# Reworking a Small Helical Binder for a Cache Domain Protein

The target is a cache domain-containing protein from Aestuariivirga sp., and the binder is a 64-residue minibinder built largely from helices. Both are given here, the binder in its starting form.

Target: MIEVINRRRVMAIGAVATLAVAGFSLKAEAGTEDQAKAMVAKAIALYDEKGDAAFKVFGEGKASGFLEGDVYIVVQSRGPEGKVLAHAANAKLDGVMLDTIADPSGKKFGTLMSAEATEAGGWFDYEWPDPSTGKLGDKKSWAVLHKDLVFIAGFYVH

Starting binder: MTKDELLAEIAKLADDAEDFMNFFILFNAKQKKKTGKEIPGMKQLTRKGLKEVLAFVKEVKAAE

Co-folded model of the target and the binder:
Amino acid sequence: MIEVINRRRVMAIGAVATLAVAGFSLKAEAGTEDQAKAMVAKAIALYDEKGDAAFKVFGEGKASGFLEGDVYIVVQSRGPEGKVLAHAANAKLDGVMLDTIADPSGKKFGTLMSAEATEAGGWFDYEWPDPSTGKLGDKKSWAVLHKDLVFIAGFYVH
Amino acid sequence: MTKDELLAEIAKLADDAEDFMNFFILFNAKQKKKTGKEIPGMKQLTRKGLKEVLAFVKEVKAAE
């Protein structure tokens, strides 16, 4: 058994990694900031290609690659009637108004991200169910404003 | 019952943490529609508030 795992660190050190290292092996681990950002970028690219038809694909979650481990996409609208448009881990939230969703402490993180997300992106912290464990976890989410929607993916701090 | 015991009873009715949080979201939506007021976050609810959530969840599960 060859120690292929050592090659993952080349990409984490941050210079240009070769394709032969296949930094893709790193993607099998618990979620990271880079994975959250990559998930959002992938979702935005699909949305730019397909428009609202992308929401169905996001909702397929694991089958479509928009839920990977503890990293998954959420897309929401903005404004006083802001709502979840697609949730890759929990389709029961699709269409739910953001102002009825809060973490255990009462933090309305969706409303906050709707108000504060920028095109450059930003990080938000809250407690939320972790689909990889089935338990509440501390989620760190990357949120990007794009075409008046907020694209969100995060990971759980262990 | 303490608040922790009430939370544990509610958690026993949930399939996972997602289902557990859905109970509070659905109850909040119902209360907001009925009274015009949102409920506090889960950690801020009183024992009376948690008893109301538990009763709601039992009704939802019985209707399934």

How does the starting design sit on the target? The structure model gives no placement it can be trusted on, so no contact can be named yet. Every structure and outcome below is computed: a structure prediction model scores the interface, and no laboratory assay has tested any of these proteins.

Each step makes one or two replacements in the template, the best design so far. If the predicted result is better, the variant becomes the new template; otherwise the template stays. Try to guess each answer before reading it.

## Glu38Lys

For binding to the target, is the Glu38Lys variant an upgrade or a downgrade? Neither; it is a predicted sideways move, and the template stays. Residue 38 sits in a loop of the binder. The replacement turns a negative side chain into a positive one, but neither version has a dependable pose, so contacts cannot say why the swap makes so little difference.

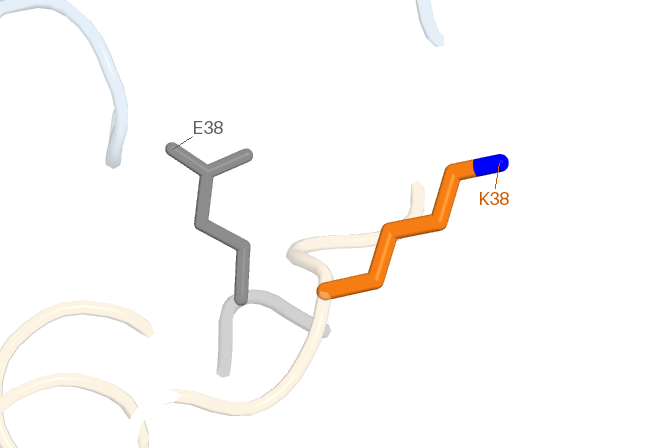
Close-up of Glu38Lys, with the old side chain gray and the new one orange; no target residue is close enough to be drawn. These views use one predicted model apiece and draw its polar contacts as dashes; the text counts only contacts that most of the models share.

## Met21Asp

Where does the Met21Asp variant land relative to the template? Below it, by prediction, so the template is kept. Met21 is on the binder's second helix. The replacement trades a long, nonpolar side chain for a short, charged one. That loss of greasy surface may be the cost, but with no trustworthy pose before or after, this remains a guess from chemistry alone.

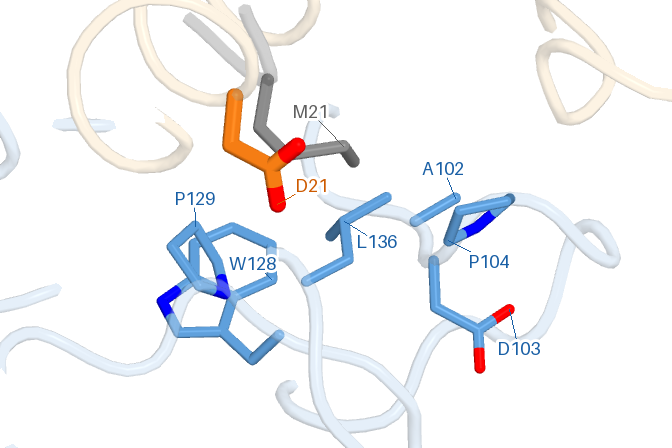
Close-up of Met21Asp with target residues Ala102, Asp103, Pro104, Trp128, Pro129 and Leu136.

## Asp16Phe with Met21Gln

Is the pair Asp16Phe and Met21Gln a gain-of-affinity change? No, it is predicted to reduce affinity, and the template is unchanged. Asp16, in a loop just before the second helix, becomes large and aromatic, while Met21 becomes polar. Neither replacement can be blamed separately. Still, position 21 has now lost its nonpolar side chain in two steps, and both variants rank lower. The pose is again too uncertain to show contacts.

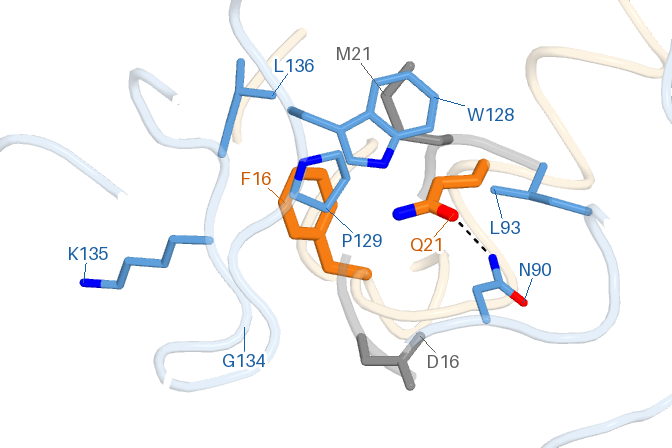
Close-up of Met21Gln and Asp16Phe with target residues Asn90, Leu93, Trp128, Pro129, Gly134, Lys135 and Leu136.

## Gly41Gln

Should Gly41Gln be considered a gain-of-binding variant? No, it is predicted to lose binding, and the template stays. Gly41 lies in the loop between the second and third helices. Glycine has no side chain, while glutamine brings a long polar one, so added bulk in a flexible loop is a possible reason. No reliable contacts exist to test that idea.

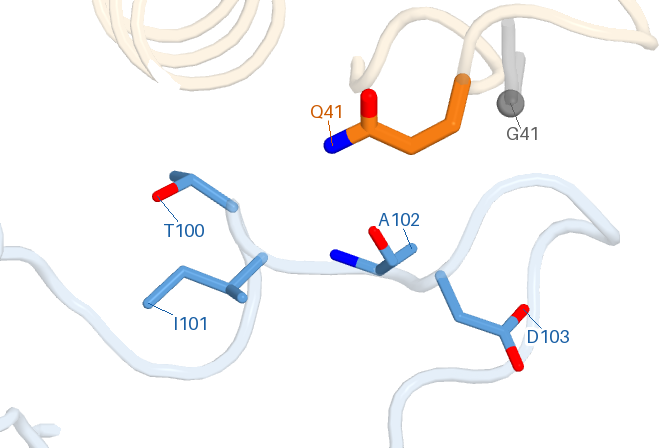
Close-up of Gly41Gln with target residues Thr100, Ile101, Ala102 and Asp103.

## Phe20Tyr with Glu38Leu

For binding to the target, is the variant with Phe20Tyr and Glu38Leu an upgrade or a downgrade? An upgrade, and a large one by prediction; it becomes the new template. The binder now has a pose that can be read. Leu38, in the loop, rests against the target's Asp99 and Thr100, while Tyr20, on the second helix, makes only slight contact with the target's Leu136.

The nonpolar leucine may suit its spot better than a glutamate, whose negative charge would sit near that of Asp99. But the replacements arrive together, so the gain belongs to the pair.

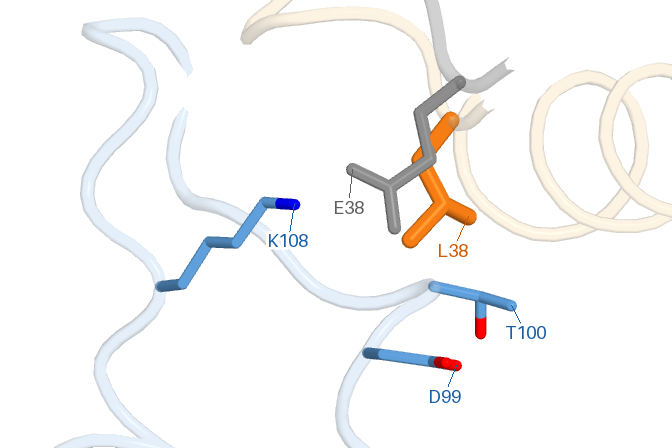
Close-up of Glu38Leu with target residues Asp99, Thr100 and Lys108.

## Leu38Ile

Where does the Leu38Ile variant land relative to the template? Below it, by prediction, so Leu38 is kept. Ile38 still rests against the target's Asp99 but loses Thr100. Elsewhere, the binder's Phe24 loses Ala102, Gln44 loses Ser105, and Met42 swaps a backbone-to-backbone hydrogen bond with Pro104 for packing against it. Leucine and isoleucine are equally greasy and equally large, so the difference in shape is the likelier cause.

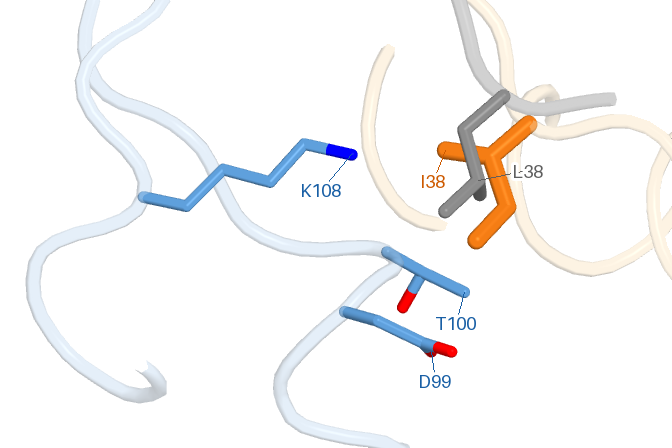
Close-up of Leu38Ile with target residues Asp99, Thr100 and Lys108.

## Phe24Leu

Is Phe24Leu a gain-of-affinity substitution? No, it is predicted to reduce affinity, and the template stays. Phe24, on the second helix, lies against the target's Ala102. Leu24 only grazes Ala102 and Asp103. The binder's Met21 picks up Asp103, but Leu38 loses Thr100. A smaller side chain without an aromatic ring probably fills this spot less well.

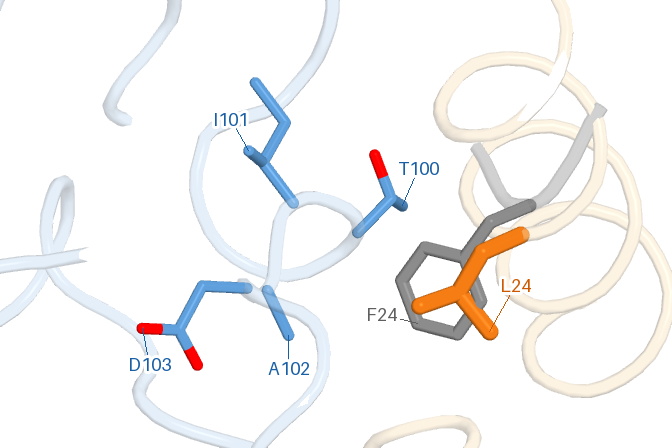
Close-up of Phe24Leu with target residues Thr100, Ile101, Ala102 and Asp103.

## Asn22Thr

Should Asn22Thr be considered a gain-of-binding variant? No, it is predicted to lose binding, so Asn22 remains. This is a puzzle, because Thr22 keeps the hydrogen bond to the target's Asn90 and adds contact with Lys92. Other binder residues gain too: Asp19 forms a salt bridge with Lys92, Ile25 meets Leu93, and Met42 meets Pro104. Against that, Ala17 loses Leu136, Phe24 loses Ala102, and Gln44 loses Ser105. The contacts do not clearly explain the lower rank.

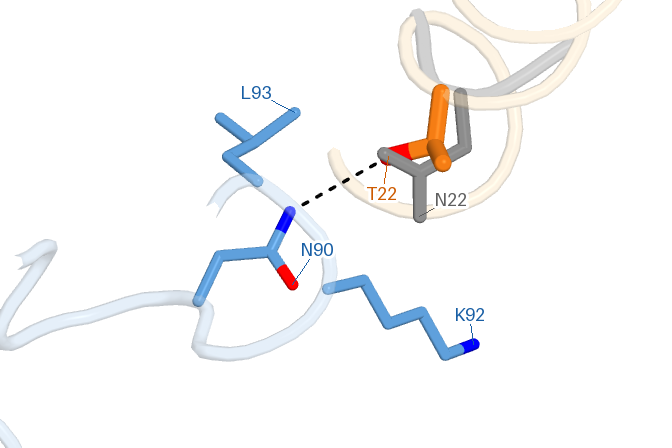
Close-up of Asn22Thr with target residues Asn90, Lys92 and Leu93.

## Tyr20Trp

For binding to the target, is the Tyr20Trp variant an upgrade or a downgrade? A downgrade, and a large one by prediction; the template keeps Tyr20. The tyrosine makes only light contact with the target's Leu136, whereas Trp20 lies against Pro104. A fuller contact therefore comes with a much poorer rank. Tryptophan's greater bulk may be hard to accommodate here, though the contacts alone do not show it.

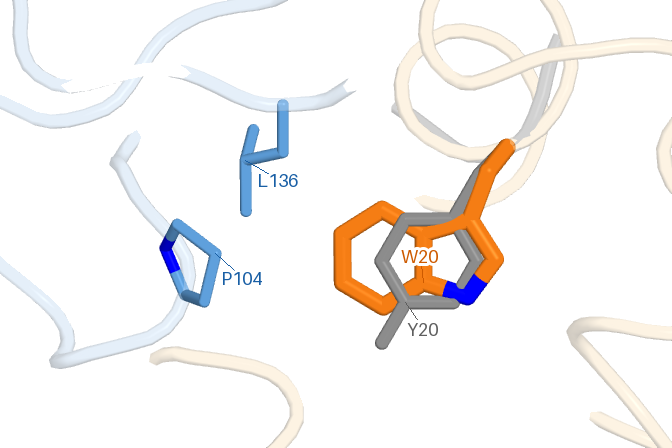
Close-up of Tyr20Trp with target residues Pro104 and Leu136.

## Ala29Val

Where does the Ala29Val variant land relative to the template? Above it, by prediction, and it becomes the new template. Ala29, on the second helix, just touches the target's Thr100; Val29 rests firmly against it. Ile25 also gains Leu93, and Met42 gains Pro104. There are losses as well: Glu18's hydrogen bond to Asn90, Phe24's contact with Ala102 and Gln44's with Ser105. The likeliest benefit is valine's extra nonpolar bulk against Thr100.

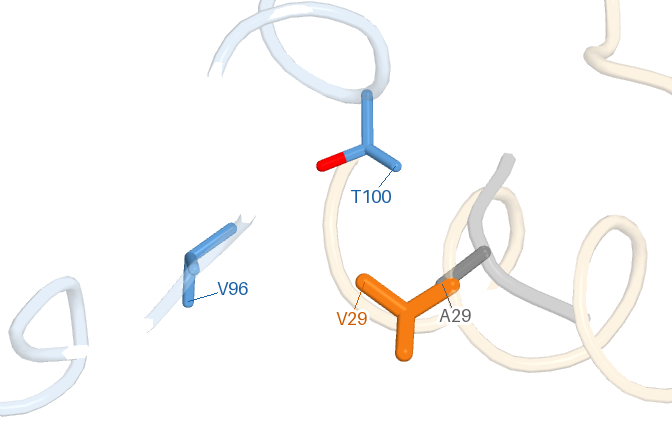
Close-up of Ala29Val with target residues Val96 and Thr100.

## Gly41Ser

Is Gly41Ser a gain-of-affinity substitution? No, affinity is predicted to be about unchanged, and the template keeps its glycine. Gly41 lightly touches the target's Gly106; Ser41 lightly touches Pro104 as well. Phe24 regains Ala102, while Met21 loses Leu136 and both Met42 and Lys43 lose Pro104. Serine is small, which may be why the loop tolerates it.

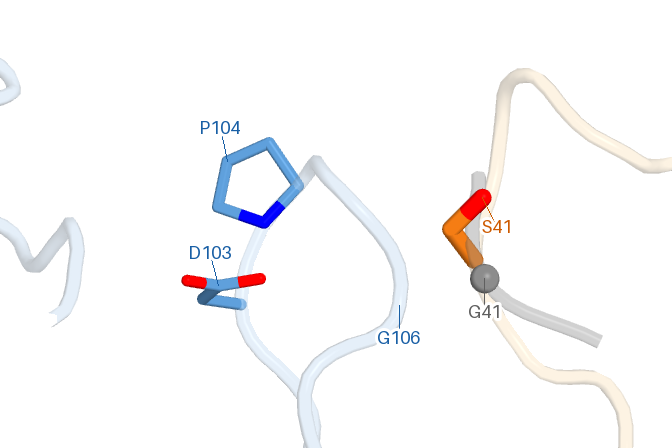
Close-up of Gly41Ser with target residues Asp103, Pro104 and Gly106.

## Lys43Leu

Should Lys43Leu be considered a gain-of-binding variant? No, it is predicted to lose binding by a wide margin, and Lys43 stays. In the template this loop residue rests against the target's Pro104. With leucine the model no longer finds a dependable pose, so there are no new contacts to compare. The replacement removes a positive charge, but nothing in the old contacts shows that charge being used, so the cause stays open.

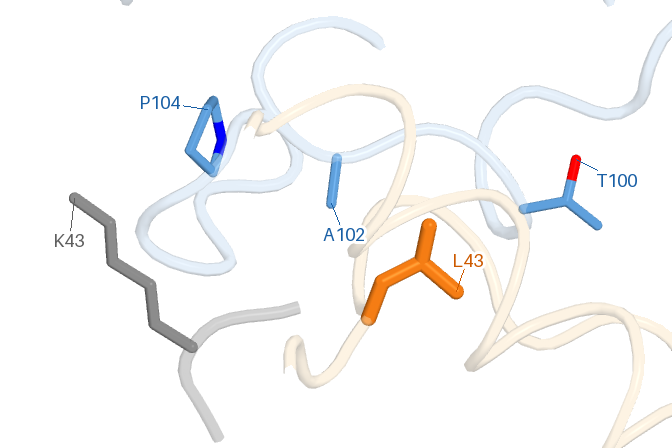
Close-up of Lys43Leu, laid onto the earlier design's pose, with target residues Thr100, Ala102 and Pro104.

## Ala17Pro with Lys32Gly

For binding to the target, is the variant with Ala17Pro and Lys32Gly an upgrade or a downgrade? A downgrade, again a large one by prediction, so the template stands. Both residues are on the second helix. Ala17 lies against the target's Pro129, Lys135 and Leu136 and shares a backbone-to-backbone hydrogen bond with Gly134. Lys32 forms a salt bridge with Asp99. With both replaced, the trusted pose is gone. Proline and glycine both tend to disturb helices, but this step cannot divide the damage between them.

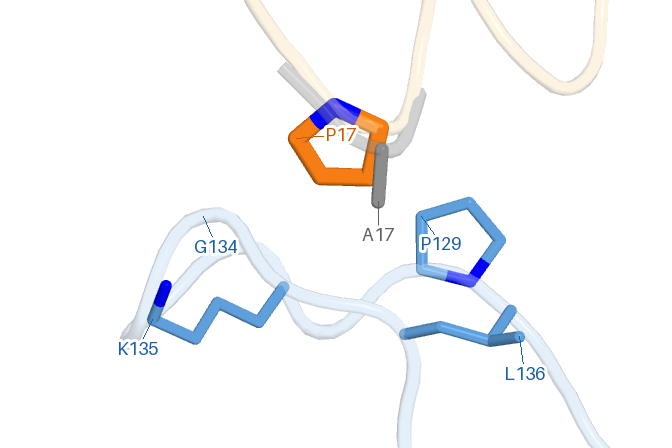
Close-up of Ala17Pro with target residues Pro129, Gly134, Lys135 and Leu136.

## Lys32Gly

Where does the Lys32Gly variant land relative to the template? Far below it, by prediction, so Lys32 is kept. Here the glycine is tested alone. The pose survives, but Gly32 has no lasting contact with the target, and the salt bridge to Asp99 is gone. Gln44's new contact with Ser105 does not make up for it. Losing a positive charge opposite a negative one is the natural explanation. The replacement is thus costly by itself, while Ala17Pro's share in the previous step remains unknown.

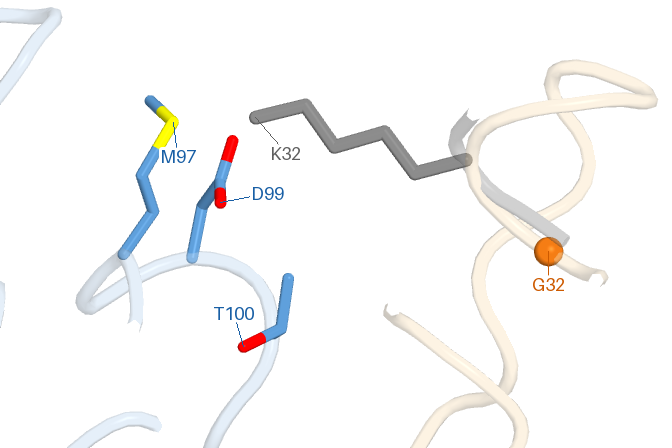
Close-up of Lys32Gly with target residues Met97, Asp99 and Thr100.

## Met42Ile

Is Met42Ile a gain-of-affinity substitution? Yes, affinity is predicted to improve, and the variant becomes the new template. Residue 42 is in the loop between the second and third helices. Both side chains rest against the target's Pro104, but with isoleucine the binder's backbone also forms a hydrogen bond with the backbone of Pro104. Isoleucine is less flexible than methionine, which may help hold the loop in place.

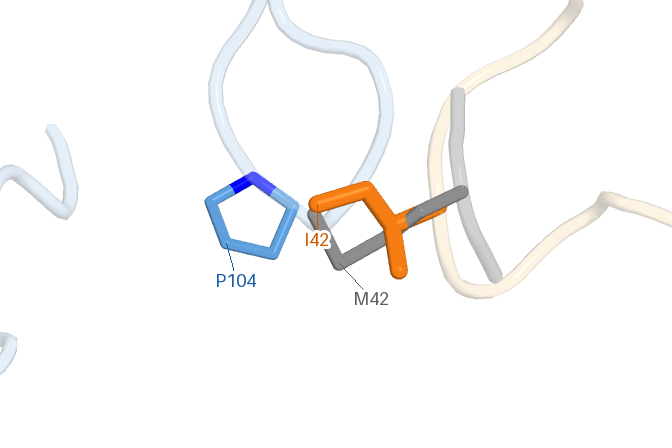
Close-up of Met42Ile with target residue Pro104.

## Ala14Ser

Should Ala14Ser be considered a gain-of-binding variant? No, binding is predicted to be neutral, and the template stays. Residue 14 is in the loop before the second helix and has no lasting contact with the target in either version. A small polar change away from the interface would be expected to matter little.

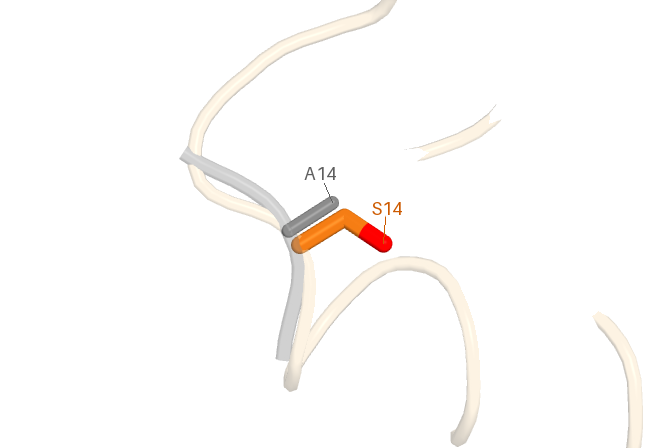
Close-up of Ala14Ser; no target residue is close enough to be drawn.

## Thr46Ser

For binding to the target, is the Thr46Ser variant an upgrade or a downgrade? Neither; the prediction is a sideways move, and Thr46 is kept. This loop residue also lacks a lasting contact with the target before and after. Serine keeps the hydroxyl group and is only slightly smaller, so a neutral result is unsurprising.

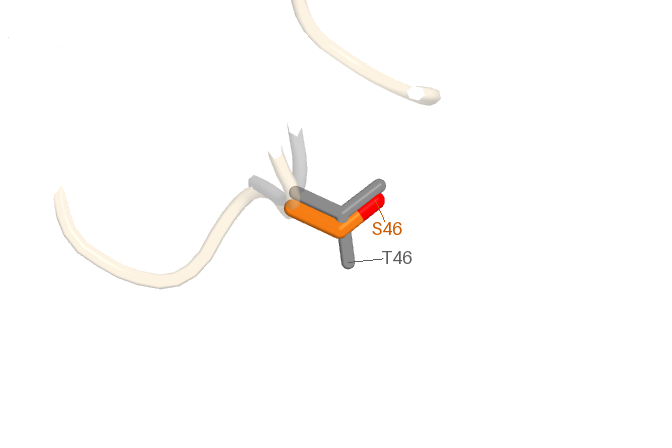
Close-up of Thr46Ser; no target residue is close enough to be drawn.

## Glu18Gln with Val60Ile

Where does the variant with Glu18Gln and Val60Ile land relative to the template? On par, by prediction, so the template is unchanged. On the second helix, Glu18 lies against the target's Asn90 and Pro129. Gln18 keeps both contacts and adds a hydrogen bond to the backbone of Ala89, yet the pair gains nothing overall. Residue 60, on the third helix, has no lasting target contact in either form. Small opposing effects cannot be ruled out.

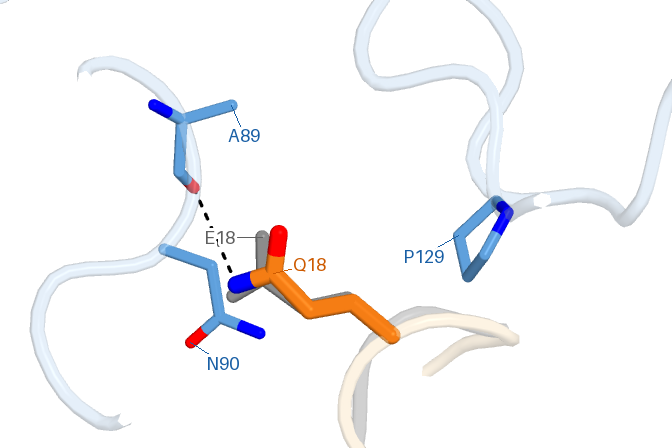
Close-up of Glu18Gln with target residues Ala89, Asn90 and Pro129.

## Ala17Leu with Lys43Leu

Is the pair Ala17Leu and Lys43Leu a gain-of-affinity change? No, it is predicted to reduce affinity sharply, and the template stays. Ala17 has the strand contacts described earlier, and Lys43 now adds a backbone-to-backbone hydrogen bond with the target's Pro104 to its packing there. The variant has no dependable pose. Lys43Leu alone was just as damaging in an earlier template, so it may account for much of the loss; what Ala17Leu contributes is unresolved.

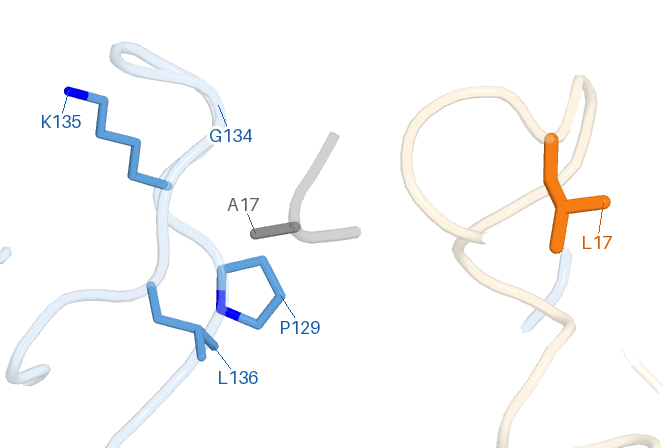
Close-up of Ala17Leu, laid onto the earlier design's pose, with target residues Pro129, Gly134, Lys135 and Leu136.

## The best design

The best design carries Phe20Tyr, Glu38Leu, Ala29Val and Met42Ile. It is predicted to be far better than the start, with an interface the model places confidently.

Best binder: MTKDELLAEIAKLADDAEDYMNFFILFNVKQKKKTGKLIPGIKQLTRKGLKEVLAFVKEVKAAE

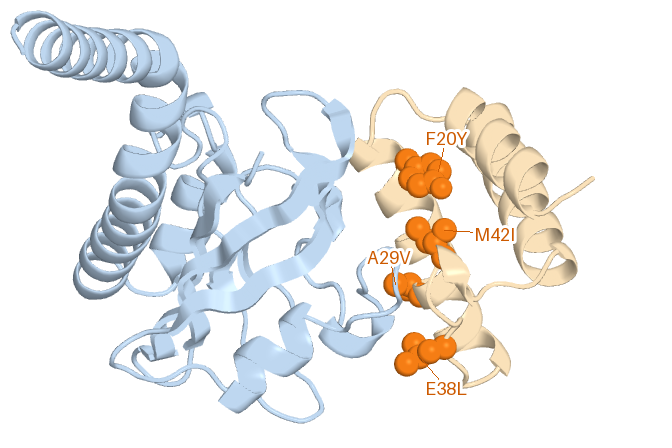
The whole final complex, with the target pale blue, the binder pale orange, and the side chains that differ from the start as orange spheres.

## What this target wants from a binder

The predictions favor a second helix that lies along the target, followed by a loop that closes over Pro104.

Near the target's Asp99 and Thr100, they favor a positive side chain at position 32, where lysine pairs with Asp99, and compact nonpolar ones beside it. Valine does better than alanine at 29, and leucine better than isoleucine at 38. The large gain that first brought in Leu38 is shared with Phe20Tyr.

Around Pro104, isoleucine is favored over methionine at 42, and lysine over leucine at 43, though the reason for the lysine is unclear. Position 41 appears to accept glycine or serine; the bulkier glutamine ranked lower, but without a trusted pose.

Along the rest of the helix, the predictions favor nonpolar methionine at 21, asparagine at 22 and aromatic phenylalanine at 24. Tyrosine serves at 20, where tryptophan is best avoided. Alanine at 17 fits closely against the target's strands, and keeping it is prudent, though both of its replacements were tested only alongside another harmful one.

Positions 14 and 46, away from the interface, tolerate small changes without benefit, as does the pair at 18 and 60. The broader lesson is that an added contact is no promise of a better prediction: Asn22Thr and Tyr20Trp both gain contacts and still rank lower.